Binder mutations at the surface of a DUF3574 domain

An arginine on one of its helices marks the binding site of the target, a bacterial DUF3574 domain-containing protein. Beside it lie a hydrophobic patch and a strand that pairs with a 79-residue minibinder. All structures and binding outcomes here come from computer prediction, and none from experiment.

Target sequence: MKEYDVFIPLYYNDGKPVEASKFQDLQSRLLEQFEGLTYFPQPNKGFWKFGDMSYQDEIVIYRVISQDPAGARDFLVKLKAWLREQFKQKEILIIEREIGVL

Starting binder: QNIEISADGNVFTIRMRARDKRTGKDVDLRFTLDLDDDGEVAFIRINDDADYIVVAEAFFDNYDEIMEAVEKAREEQAQ

In the starting complex, binder Ile44 and Ile46 form backbone hydrogen bonds with target Ile94 and Glu96. Binder Phe43 rests against target Arg73 and its hydrophobic neighbors, while the binder's first helix covers target Phe7, Ile61 and Leu93. Each variant mutates the binder and is compared with the parent, the best design so far.

1. What does p.Tyr63Gln do in the binder's first helix? Predicted binding is about the same, and the parent stays. Both tyrosine and glutamine only graze target Glu91, so there seems little to lose in this pose. Elsewhere, binder Ala50 gains a backbone hydrogen bond to target Arg97 without evident benefit.

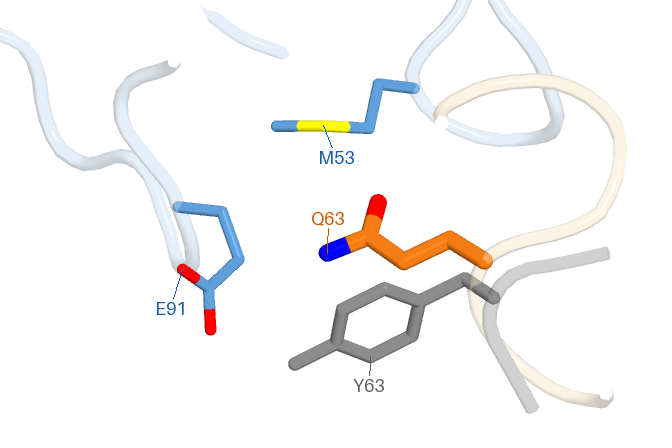
p.Tyr63Gln with target Met53 and Glu91, showing the old side chain in gray, the new one in orange and target residues in blue. Here and below, any dashes link polar atoms that lie close in one sampled model; the text goes by what most predictions agree on, which may be fewer bonds.

2. How does p.Ile53Ala, earlier in that helix, fare? It scores below the parent and is dropped. Isoleucine brushes target Phe7 and Ile61, whereas alanine makes no lasting contact. Even this light hydrophobic coverage may be useful.

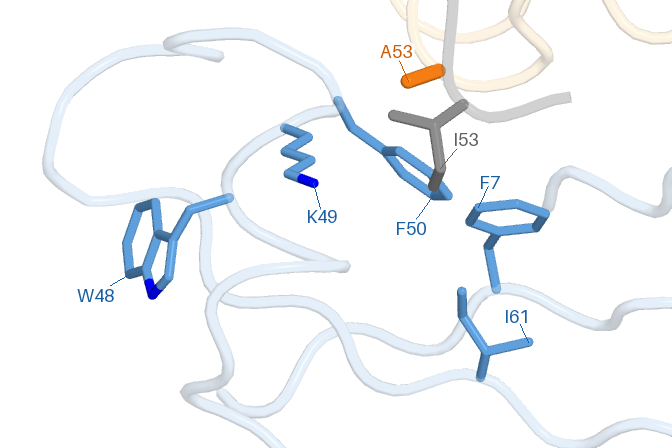
p.Ile53Ala with target Phe7, Phe50 and Ile61.

3. What follows from p.Ala56Met, one helical turn along? Predicted binding is much weaker, so alanine stays. Alanine sits against target Phe7, and methionine reaches Phe50, Leu93 and Ile95 as well. The added contacts do not explain the loss, but a long side chain may crowd a spot where the helix needs to lie close.

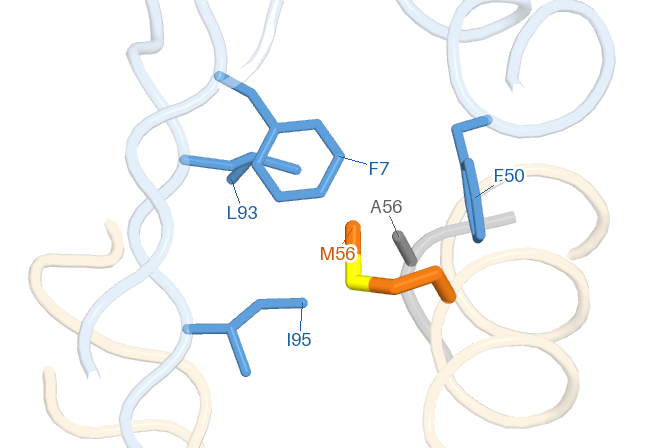
p.Ala56Met with target Phe7, Phe50, Leu93 and Ile95.

4. What is the effect of p.Ile46Trp on the pairing strand? The variant is far less likely to bind, by the model, and is discarded. Isoleucine lies against target Ile95 and shares backbone hydrogen bonding with Glu96. With tryptophan, no reliable pose emerges, perhaps because its large rings cannot fit while the strands stay paired.

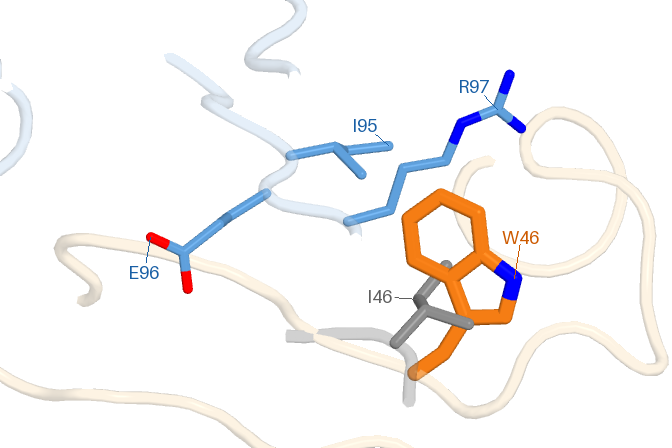
p.Ile46Trp with target Ile95, Glu96 and Arg97.

5. How does p.Arg45Thr, on the same strand, compare? It is predicted to boost binding and becomes the parent. The binder's arginine touches target Glu96 but puts a positive charge near target Arg73. Threonine keeps the Glu96 contact and hydrogen bonds to both residues. Relief of charge repulsion is a likely reason, and threonine's branched side chain also suits a strand.

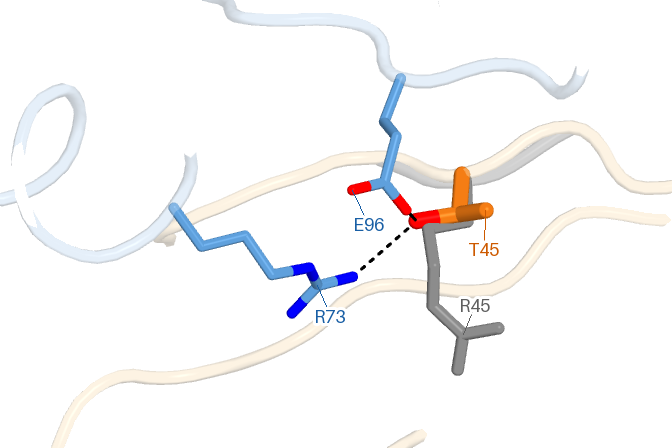
p.Arg45Thr with target Arg73 and Glu96.

6. Where does p.Ile53Gln rank? It is inferior by the score and is not kept. In this parent, isoleucine packs against target Phe47; glutamine merely skims target Asn44, and binder Ile44 loses its contact with target Ile95. Together with the alanine result, this suggests that position 53 needs a sizable hydrophobic side chain.

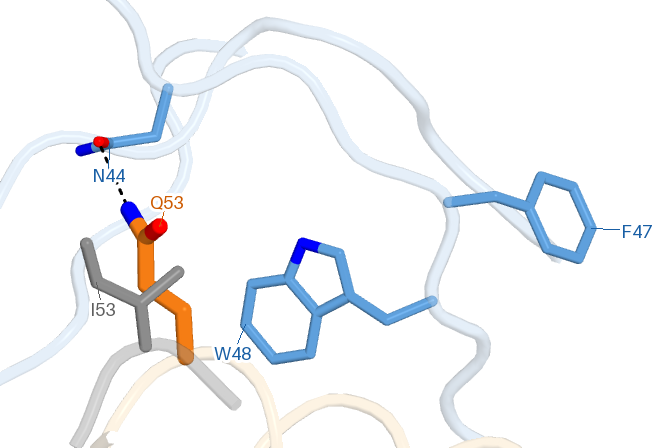
p.Ile53Gln with target Asn44, Phe47 and Trp48.

7. What does p.Val41Lys do in the loop before the pairing strand? Predicted binding is far weaker, and valine remains. Lysine retains the backbone hydrogen bond to target Lys80 and the packing against Glu91, and adds a salt bridge with Glu91. Binder Thr45 stops packing against target Glu96, but the contacts hardly account for so large a drop. A new salt bridge alone does not guarantee a better design.

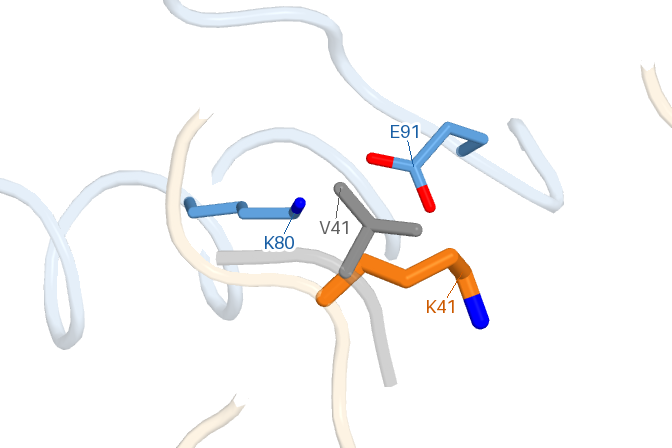
p.Val41Lys with target Lys80 and Glu91.

8. How does p.Tyr63Gln fare in the parent carrying Thr45? It scores below that parent and is set aside. Here tyrosine packs against target Glu91 and hydrogen bonds to it, while glutamine scarcely reaches it. Binder Ile44 and Phe59 also lose contact with target Ile95 and Leu93, respectively, although binder Ala42 gains a backbone bond to target Lys80. The mutation probably costs more than in variant 1 because tyrosine now has a role at the interface.

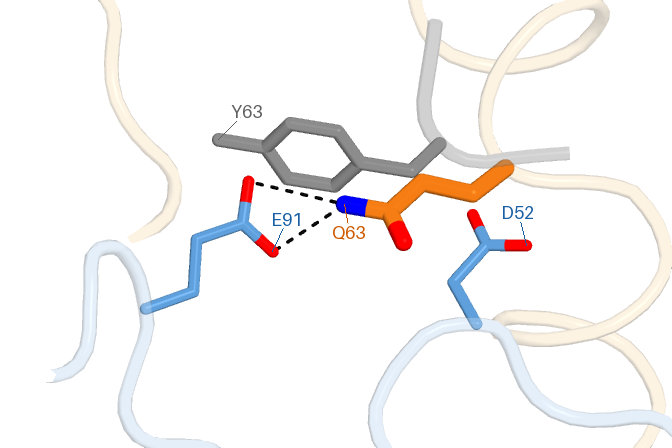
p.Tyr63Gln with target Asp52 and Glu91.

9. What happens with p.Ala56Ser? By the model, binding is much less likely, and the parent stands. Alanine's methyl group meets target Phe7, whereas the serine variant has no dependable pose. A hydroxyl may be costly to bury against an aromatic ring, and serine favors helices less. With methionine also disfavored, the position appears to need something both small and nonpolar.

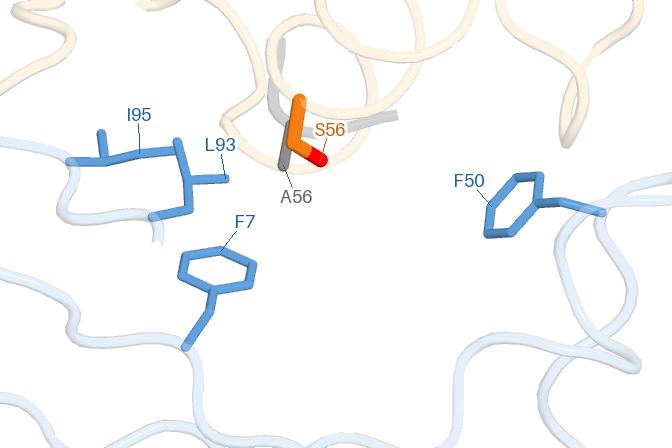
p.Ala56Ser with target Phe7, Phe50, Leu93 and Ile95.

10. How does p.Tyr52Asp, in the first helix, compare? It scores level with the parent, which is retained. Tyrosine covers target Asp5, Phe7 and Ile61 and hydrogen bonds to Arg63. Aspartate instead touches target Ile95 and forms a salt bridge with Arg97, but sits near acidic Glu3 and Asp5. Binder Glu40 also loses its salt bridge with target Arg84. Gains and losses may roughly cancel.

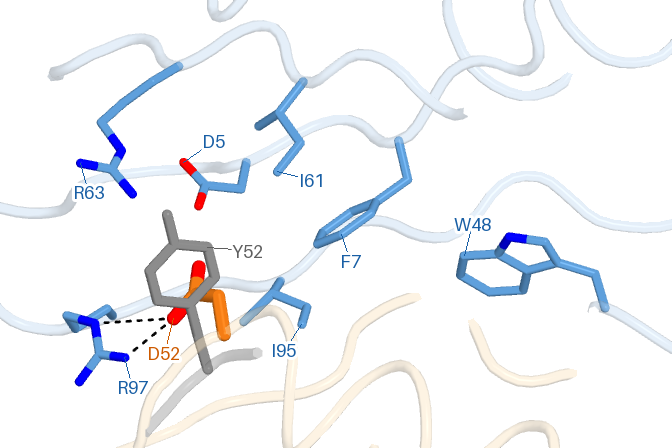
p.Tyr52Asp with target Asp5, Phe7, Ile61, Arg63, Ile95 and Arg97.

11. What comes of p.Phe59Trp, farther along the helix? Predicted binding is essentially unchanged, so phenylalanine stays. Tryptophan keeps the contact with target Leu93 but gives up that with Glu91, and the bridge from binder Glu40 to target Arg84 is lost. Either aromatic side chain seems able to cover the leucine.

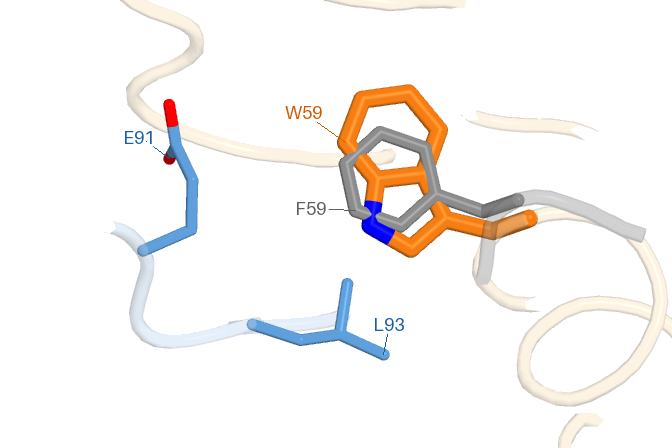
p.Phe59Trp with target Glu91 and Leu93.

12. What does p.Asp48Arg do in the loop after the pairing strand? It ties with the parent by the score and is not adopted. Aspartate only brushes target Arg97, and arginine's contacts from Arg97 through Gly100 are equally faint. Such a peripheral position probably feels little of the charge reversal.

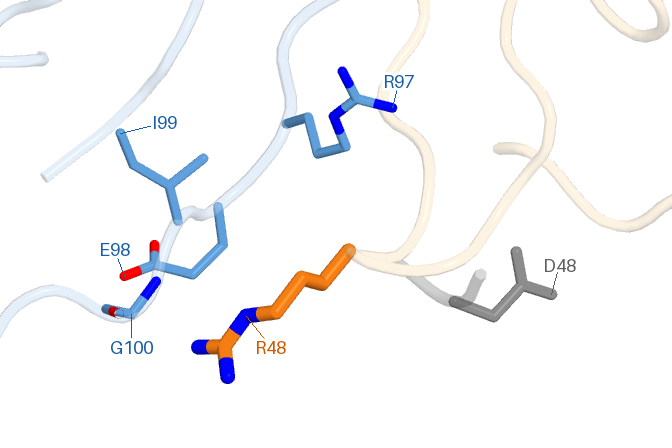
p.Asp48Arg with target Arg97 to Gly100, the old binder overlaid on the new pose.

13. Where does p.Phe43Trp, on the pairing strand, rank? It is about as likely to bind, by the model, and the parent is kept. Phenylalanine nestles among target Tyr4, Arg73, Leu76, Val77 and Ile94. Tryptophan loses Tyr4 and Leu76, while binder Asp34 and Thr45 lose their polar links to target Arg73. The remaining aromatic packing apparently suffices.

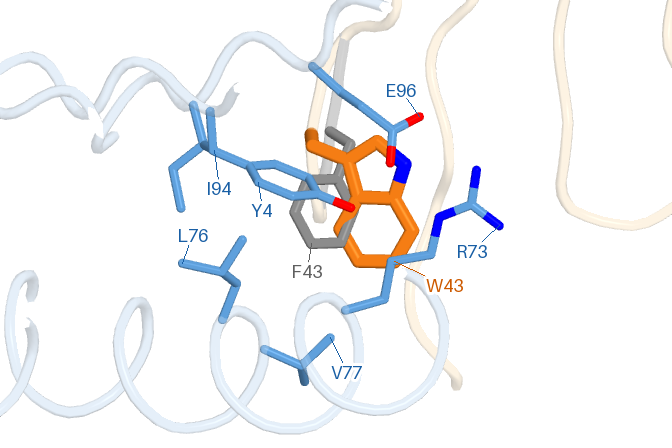
p.Phe43Trp with target Tyr4, Arg73, Leu76, Val77 and Ile94.

14. What is the effect of p.Ile44Leu, next along the strand? Predicted binding is stronger, and this variant becomes the parent. Both isomers pack against target Leu93 and Ile95 and form backbone hydrogen bonds with Ile94 and Glu96. Binder Ile53 gains contact with target Pro43, while binder Glu40 and Thr45 lose polar links to target Arg84 and Arg73, respectively. These contacts give no clear explanation, though leucine's shape may fit the patch better.

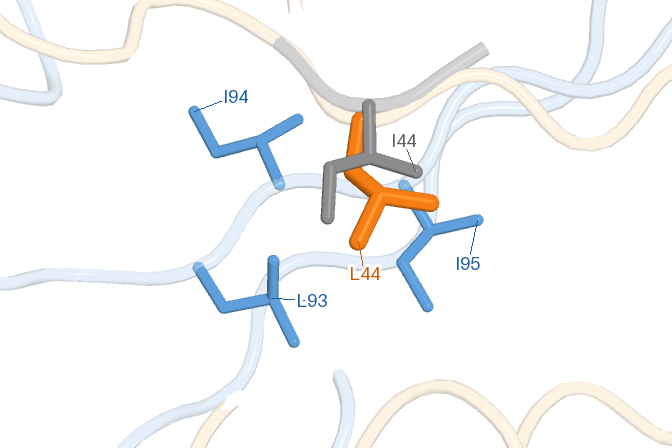
p.Ile44Leu with target Leu93, Ile94 and Ile95.

15. How does p.Tyr52Val fare? It scores about the same as the parent, so tyrosine remains. Valine trades packing on target Phe7 and Ile61 for Ile95, and binder Ile53 and Phe60 lose touch with target Pro43 and Tyr55, respectively. Like the aspartate variant, this suggests that position 52 accepts quite different side chains.

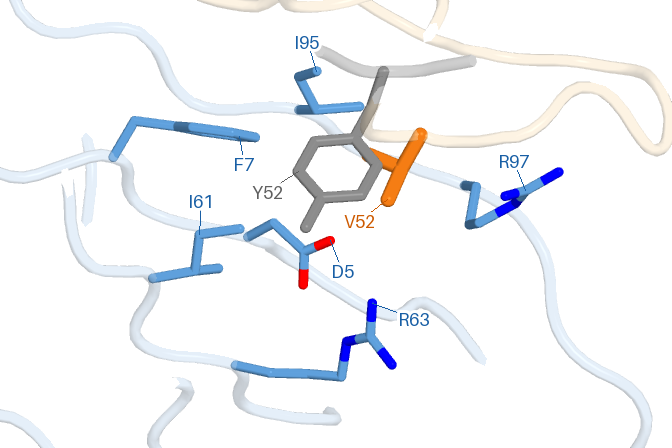
p.Tyr52Val with target Phe7, Ile61 and Ile95.

16. What follows from p.Phe60Lys, in the same helix? It is predicted to diminish binding and is dropped. Phenylalanine lies against target Tyr55 and Leu93, whereas lysine only grazes Tyr55. Binder Ile53 also loses target Pro43. A flexible, charged side chain is probably a poor substitute for a ring on this hydrophobic surface.

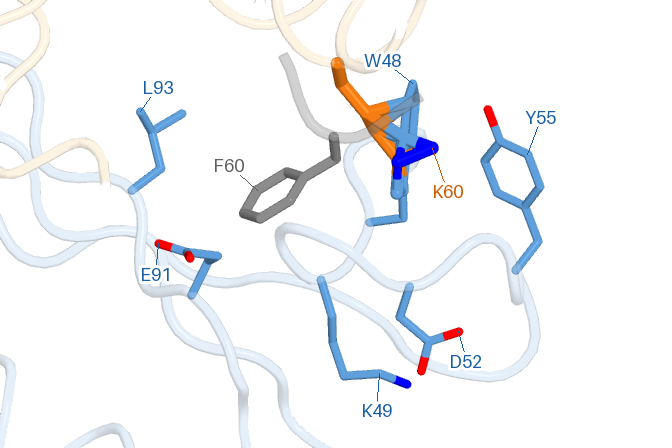
p.Phe60Lys with target Tyr55 and Leu93.

The best design overall is variant 14, carrying p.Ile44Leu + p.Arg45Thr. It scores far above the starting binder, and its interface is predicted with confidence.

Final binder: QNIEISADGNVFTIRMRARDKRTGKDVDLRFTLDLDDDGEVAFLTINDDADYIVVAEAFFDNYDEIMEAVEKAREEQAQ

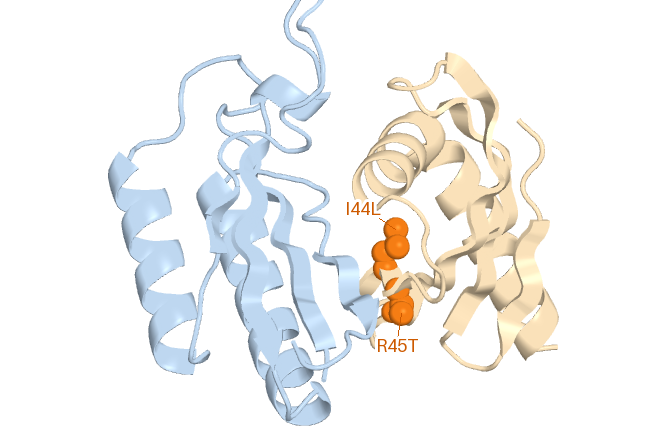
The final complex, with the target in pale blue, the binder in pale orange and the side chains from p.Ile44Leu + p.Arg45Thr as orange spheres.

For this target, the predictions favor a binder strand paired with target Ile94 and Glu96. Along that strand, they favor an aromatic residue at binder position 43, leucine at 44 against target Leu93 and Ile95, small neutral threonine at 45 near target Arg73, and isoleucine at 46. On the binder's helix, they favor hydrophobic bulk at 53, alanine at 56 against target Phe7, aromatic rings at 59 and 60 over target Leu93, and tyrosine at 63 beside target Glu91. Binder positions 48 and 52 tolerate the replacements tried.

The predictions argue against arginine at binder position 45, tryptophan at 46, lysine at 41 or 60, alanine or glutamine at 53, and a long or polar side chain at 56. Close hydrophobic fit around the paired strands appears to count for more than added contacts or salt bridges.